Reading the interface of a minibinder for a DUF7007 protein

A strand-borne glutamate, with aromatic rings on one side and a loop on the other, marks this site on the target, a DUF7007 domain-containing protein from Deinococcus. The binder is a helical miniprotein of 74 residues. All structures and binding effects described here are computed predictions, not laboratory measurements.

Target sequence: MGPDREELAPLPPQEVSPWGVVTFQEEVMPGVIFVETGSHGGYHLSPAVNERIPAPVRRANGYYEQDIEAALCAYFVPFPGANPTDVQVVLETQFPEIYAGIMRGDFKN

Starting binder: HRKSILEILIDLFFFFLRQHDFDKAELYKDAAIDYKKSTGEYNEERQGALERLLAQQEKRRERRARKRNGEERQ

Co-folded model of the target and the binder:
């Protein structure tokens, strides 16, 4: 538990996401919620967990699309079900500039 | 460095994966693997990643379909 959790309970259930009305959601670890609509889905990070993502990578609203953007949050905040090899492949192929920064050590833990 | 044919095929895989067009995503996954094998630059660990990503999204689509049909409320 870090200091940025002083007030935070897990996010309340959300009715709407950037992809539409939420039809399913499940907290996969504290502060990381898998969210689905009828056709899309992704991960919603609490404000405290989202702050662990480096600012150049971070989505301001804390939502990371399940297909590609999930690798951004899963690299810096590993959660169950996110295979590290798969995360690396997505970063390397779909976010090559971020991946290069990671390899250079631009983002400290 | 210019985008190679392999990089284009992988980008198309992810493009159709995001569209949830899993038939086309599988097509470009297979094309990328075949191309890589023909050039000798194949990496088995990376091919497994593409297959797992596709399978995960297919599984999620099936779950959403069952919910719409009311199977979740048995």
């Amino acid at each position: 538990m870090g200091p940025d959790r002083e007030e935070l309970a897990p996010l309340p259930p959300q009715e709407v996401s950037p992809w539409g009305v939420v039809t399913f959601q499940e907290e996969v670890m504290p502060g990381v919620i898998f969210v689905e609509t009828g056709s899309h889905g992704g991960y919603h990070l609490s404000p405290a967990v989202n702050e662990r993502i480096p600012a150049p990578v971070r989505r301001a609203n804390g939502y990371y699309e399940q297909d590609i953007e999930a690798a951004l949050c899963a690299y810096f905040v590993p959660f169950p079900g996110a295979n590290p090899t798969d995360v690396q492949v997505v970063l390397e192929t779909q976010f090559p500039e971020i991946y290069a920064g990671i390899m250079r050590g631009d983002f400290k833990n | 460095h210019r985008k190679s044919i392999l990089e284009i095929l992988i980008d198309l895989f992810f493009f159709f994966l995001r569209q949830h067009d899993f038939d086309k995503a599988e097509l470009y996954k297979d094309a990328a693997i075949d191309y890589k094998k023909s050039t000798g630059e194949y990496n088995e660990e990376r091919q497994g990643a593409l297959e797992r990503l596709l399978a995960q999204q297919e599984k999620r689509r099936e779950r959403r379909a069952r919910k719409r049909n009311g199977e979740e409320r048995q």

Each round edits the baseline, meaning the best design so far, and is compared with it. Edits carry forward only when they improve on it.

1. What does R64E do, given that Arg64, on the binder's third helix, forms a salt bridge with target Glu36 and lies against Gly38 and Ser39? Prediction: The variant underperforms by a wide margin in silico, with no reliable bound arrangement. Placing a negative charge beside target Glu36 probably turns attraction into repulsion.

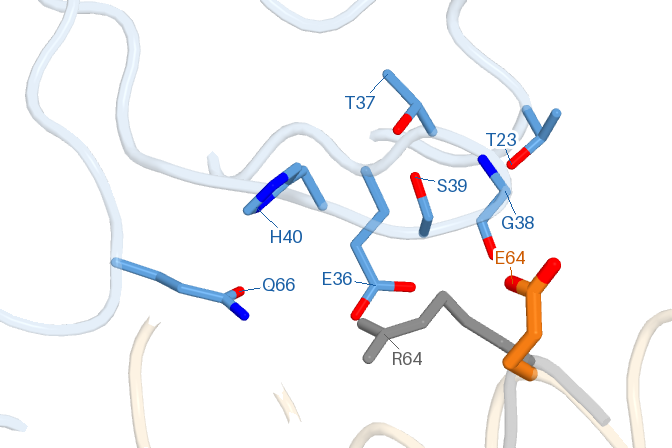
R64E is overlaid on the earlier design's pose near target Glu36, Gly38 and Ser39, with the old side chain gray, the new one orange and target residues blue. Only one of the repeated predictions is pictured each time, with dashes for its possible hydrogen bonds; only those that persist from model to model count as bonds in the text.

2. Leu17, on the binder's first helix, only grazes target Asp67, so how does L17G fare? Prediction: It falls far below the baseline and cannot be placed with confidence. So faint a contact hardly explains this, but glycine may loosen the helix and its packing within the binder.

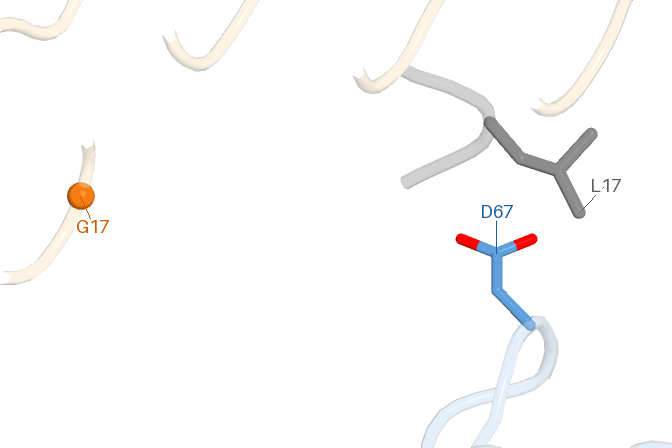
L17G is overlaid on the earlier pose beside target Asp67.

3. What follows from L53K, where the third-helix leucine lightly touches target Asp86 and Val90? Prediction: The design underperforms, and its docking is uncertain. Lysine could in principle pair with the aspartate, but its charge may be poorly accommodated next to the nonpolar valine.

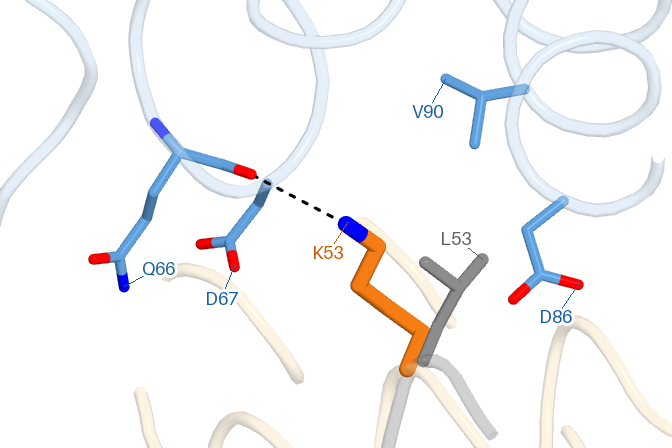
L53K appears with target Gln66, Asp67, Asp86 and Val90.

4. Binder Asp11 hydrogen-bonds to target Gln94, binder Arg46 meets target Val89 and pairs with Glu92, and binder Leu50 brushes that same valine. What do D11P, R46T and L50A do together? Prediction: They underperform heavily, leaving no dependable pose. Proline may distort the first helix and the shorter side chains may thin the packing, though these effects cannot be separated.

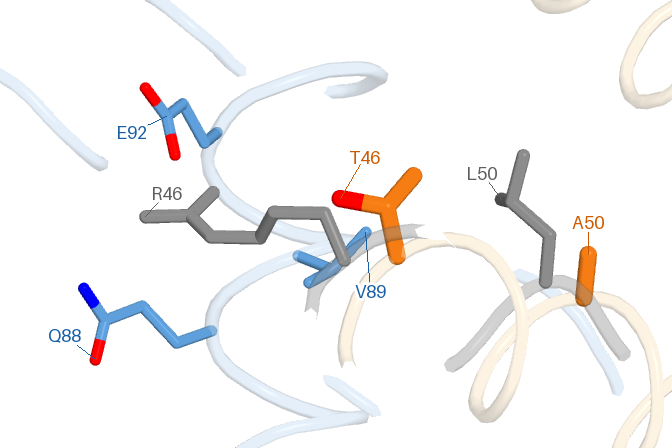
R46T and L50A are shown with target Gln88, Val89 and Glu92.

5. Late in the third helix, binder Lys67 rests on target Thr23 and hydrogen-bonds to its backbone. Does K67R make a difference? Prediction: It greatly outperforms the starting design in silico and becomes the baseline. Arg67 lies against target Phe24 and forms a salt bridge with Glu36, while binder Arg63 gives up its own bridge to that glutamate. Binder His20 also gains a hydrogen bond to target Asp67. Arginine's flat, charged tip plausibly suits a spot where a ring adjoins an acid.

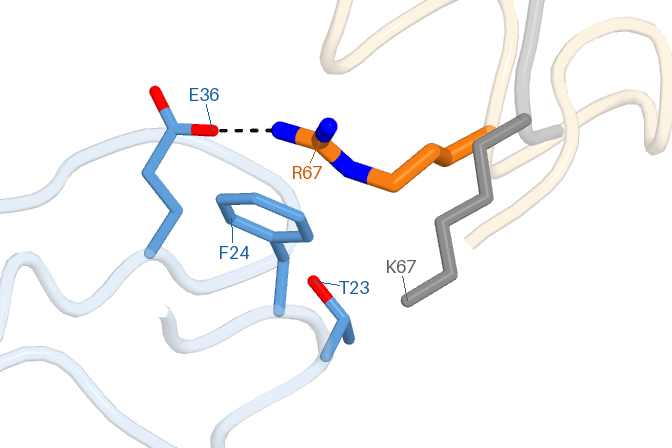
K67R is shown with target Thr23, Phe24 and Glu36.

6. Binder Asp11 bonds to target Gln94, binder Arg64 now engages target Glu36, Gln66 and the Gly38 to His40 loop, and binder Arg68 bonds to the backbone of target Gly38. How do D11L, R64Y and R68M fare? Prediction: The combination underperforms badly, with no trustworthy placement. Removing charged, hydrogen-bonding groups at both ends of the interface is a likely cause, but no single edit can be blamed.

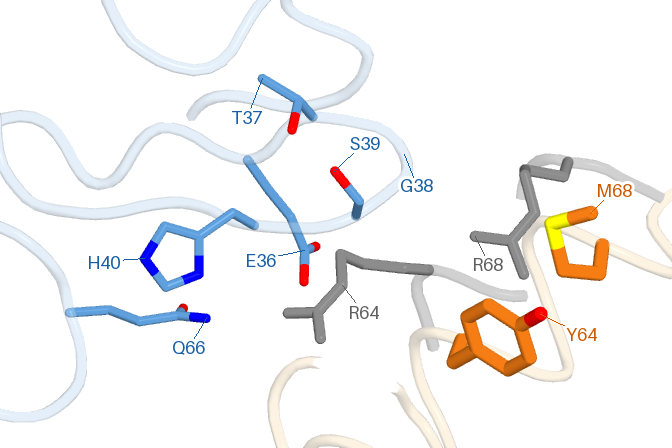
R64Y and R68M appear with target Glu36, Gln66 and the loop from Thr37 to His40.

7. Binder Phe14 nestles among target Ile68, Val90 and Gln94, while binder Asp11 and Glu45 hydrogen-bond to target Gln94 and Thr85, respectively. What comes of D11L, F14Y and E45D? Prediction: The result is far poorer, and the bound geometry is unresolved. Leucine's side chain cannot hydrogen-bond, tyrosine brings a hydroxyl into a largely nonpolar patch, and aspartate has less reach, so any of them could contribute.

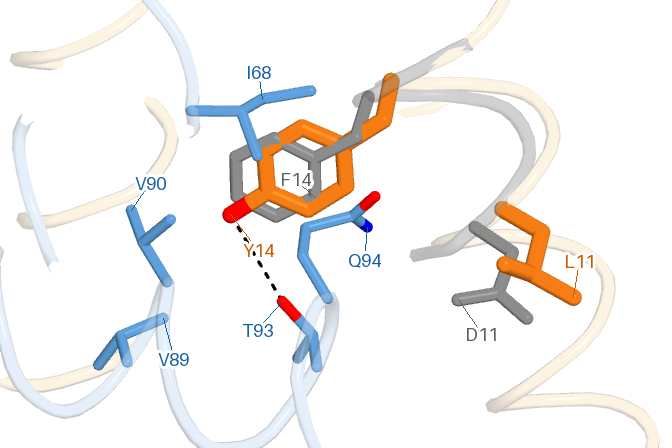
F14Y and D11L are shown with target Ile68, Val90, Thr93 and Gln94.

8. What about R18I, D23E and Q57R, when binder Arg18 leans on target Ile68, binder Asp23 has no lasting target contact, and binder Gln57 hydrogen-bonds to target Gln66? Prediction: This set strongly underperforms in silico. Ile18 touches target Asp67 and Ile68, Glu23 stays off the interface, and Arg57 keeps a bond to the target's Gln66 backbone while pairing with Asp67. Elsewhere, binder Arg60 gains a bond to target Gln66, but binder His20 and Arg64 let go of target Asp67 and His40, respectively. These mixed changes do not readily explain so large a drop.

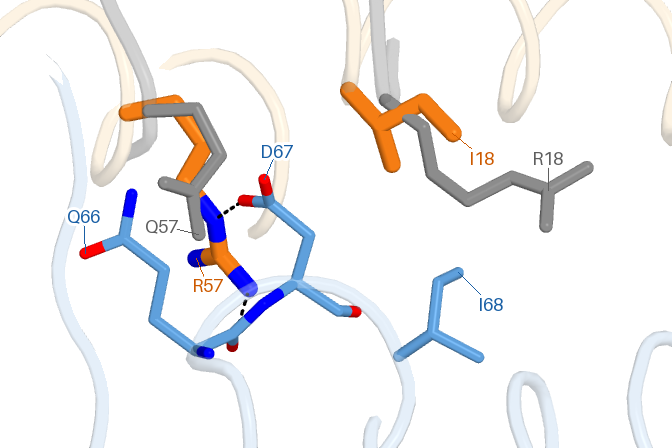
Q57R and R18I appear with target Gln66, Asp67 and Ile68.

9. Binder Glu58 sits on the third helix without a persistent target partner, so what does E58R bring? Prediction: The variant performs about level with the baseline and is not kept. Arginine finds no steady partner either, suggesting that charge matters little here.

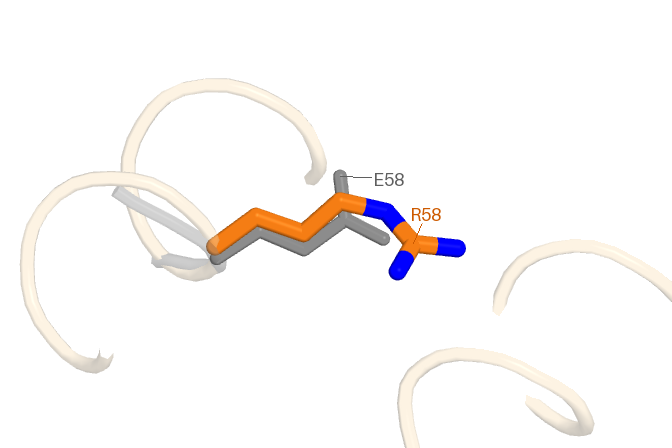
E58R is shown with no target residue near enough to draw.

10. How does R67L compare, given that binder Arg67 touches target Phe24 and pairs with Glu36? Prediction: Leucine underperforms by a large margin. It still meets Phe24, but the Glu36 salt bridge passes back to binder Arg63. Among other shifts, binder His20 loses its bond to target Asp67. Touching the ring is apparently not enough, and since lysine also does less well, arginine's shape and charge probably both matter.

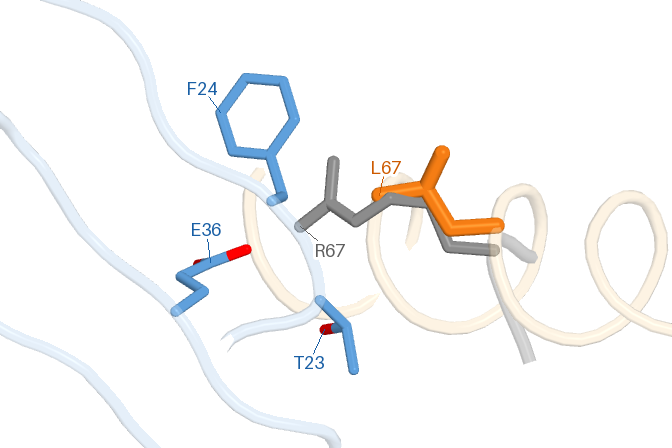
R67L is shown with target Thr23, Phe24 and Glu36.

11. Binder Arg60 lies against target Phe34 and hydrogen-bonds to Tyr43. What is the effect of R60V? Prediction: The design drops far behind, and no convincing complex emerges. Valine is probably too short to reach these strand residues, and its side chain offers no hydrogen bond.

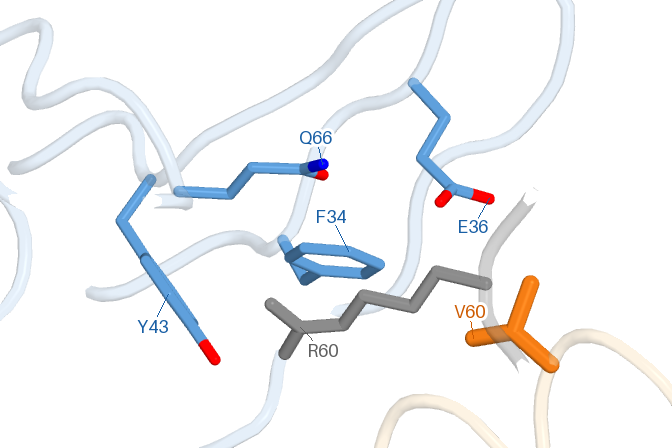
R60V is overlaid on the earlier pose near target Phe34, Glu36, Tyr43 and Gln66.

12. What do R18T, K36A and K59E yield, when binder Arg18 rests on target Ile68 and neither binder lysine steadily contacts the target? Prediction: Together they outperform in silico, and all three enter the baseline. Thr18 sits against target Asp67 and Ile68, while binder Ala36 and Glu59 remain off the interface. Binder His20, Arg46 and Leu53 lose their respective contacts with target Asp67, Glu92 and Asp86. The contacts leave the gain unexplained, and no edit can be credited alone.

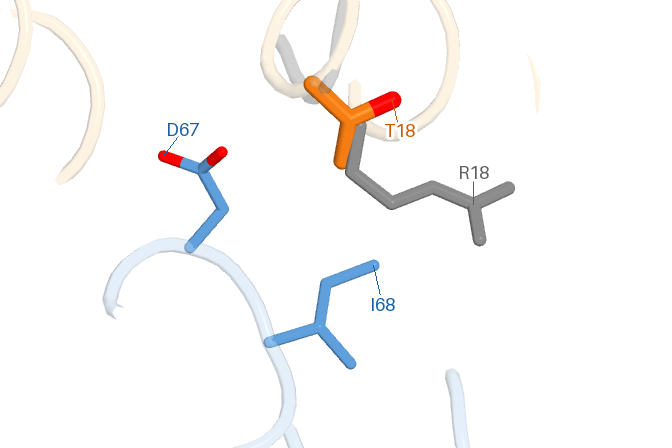
R18T appears with target Asp67 and Ile68.

13. With binder Arg46 now only skimming target Val89, what happens with R46E? Prediction: It underperforms severely and has no well-defined pose. The baseline already lacks the salt bridge to target Glu92, so repulsion from that nearby acid is a likelier cause than a lost contact.

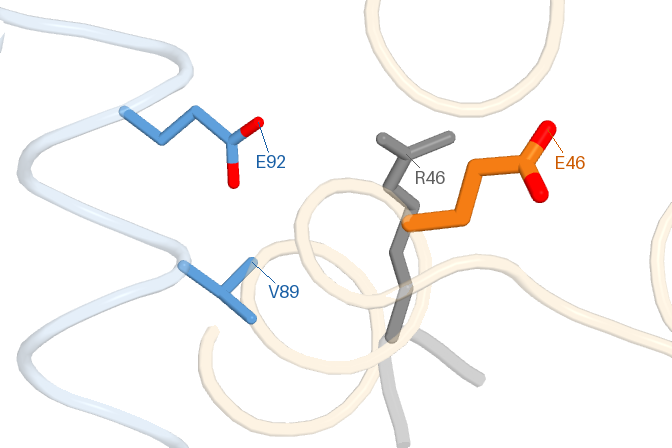
R46E is overlaid on the earlier pose beside target Val89 and Glu92.

14. Binder Gln57 touches and hydrogen-bonds to target Gln66. Where does Q57H land? Prediction: It underperforms the baseline. His57 bonds to target Asp67 instead, and binder Arg64 loses its packing against target Gly38 and His40. Glutamine may fit this spot in a way that helps keep the rest of the helix seated.

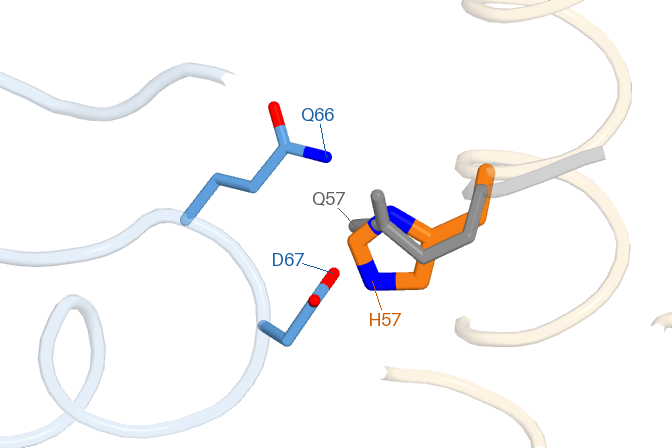
Q57H is shown with target Gln66 and Asp67.

15. What does R64N do, where binder Arg64 pairs with target Glu36 and runs along Gly38, Ser39 and His40? Prediction: Asparagine underperforms in silico. It trades those contacts for a hydrogen bond to the backbone of target Thr37, and binder Leu53 comes away from target Val90. A short, neutral side chain seems unable to replace arginine's reach and charge.

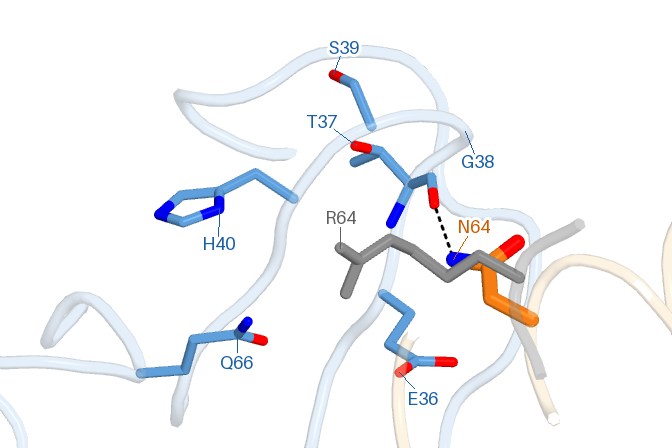
R64N appears with target Glu36, Gln66 and the loop from Thr37 to His40.

16. Binder Leu17 and Arg46 brush target Asp67 and Val89, respectively, and binder Ala49 fits against target Asp86 and Val89. How do L17Y, R46V and A49I fare? Prediction: They underperform greatly, without a credible docked structure. Added bulk at binder positions 17 and 49 may crowd the interface, and valine and isoleucine may strain the third helix, but the causes remain entangled.

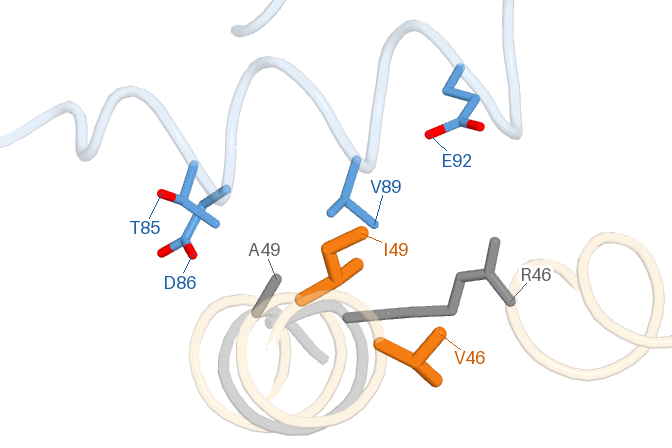
A49I and R46V are overlaid on the earlier pose near target Thr85, Asp86, Val89 and Glu92.

The best design overall is that of round 12, carrying R18T, K36A, K59E and K67R. It far outperforms the start in silico, and its interface is modelled with confidence.

Final binder: HRKSILEILIDLFFFFLTQHDFDKAELYKDAAIDYAKSTGEYNEERQGALERLLAQQEERRERRARRRNGEERQ

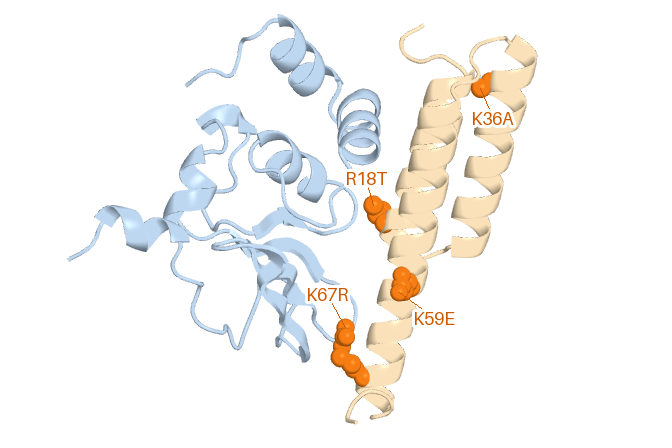
The whole final complex shows the target in pale blue and the binder in pale orange, with side chains that differ from the start as orange spheres.

Against this target, the predictions favor arginines along the binder's third helix. Arg60 meets target Phe34 and Tyr43, Arg64 spans target Glu36 and the adjoining loop, and Arg67 links target Phe24 and Glu36. Single edits support each of these, as they do binder Gln57 against target Gln66, binder Leu53 against target Val90, and leucine over glycine at binder position 17.

Other preferences are less certain. On the first helix, binder Asp11 bonds to target Gln94, Phe14 covers target Ile68 and Val90, and Thr18 meets target Asp67 and Ile68. On the third, Glu45 touches target Thr85, small Ala49 fits against the target's helix, and Arg68 bonds to the backbone of target Gly38. All of these change only in combinations, while binder Ile10 on target Thr93 and binder Arg52 paired with target Asp86 go untested.

The predictions argue against acids at binder positions 46 and 64, lysine at 53, histidine at 57, and shorter replacements for the arginines at 60, 64 and 67. Positive charge appears useful where the side chain's shape and reach match a particular target partner, and simply adding more brings no predicted gain in binding.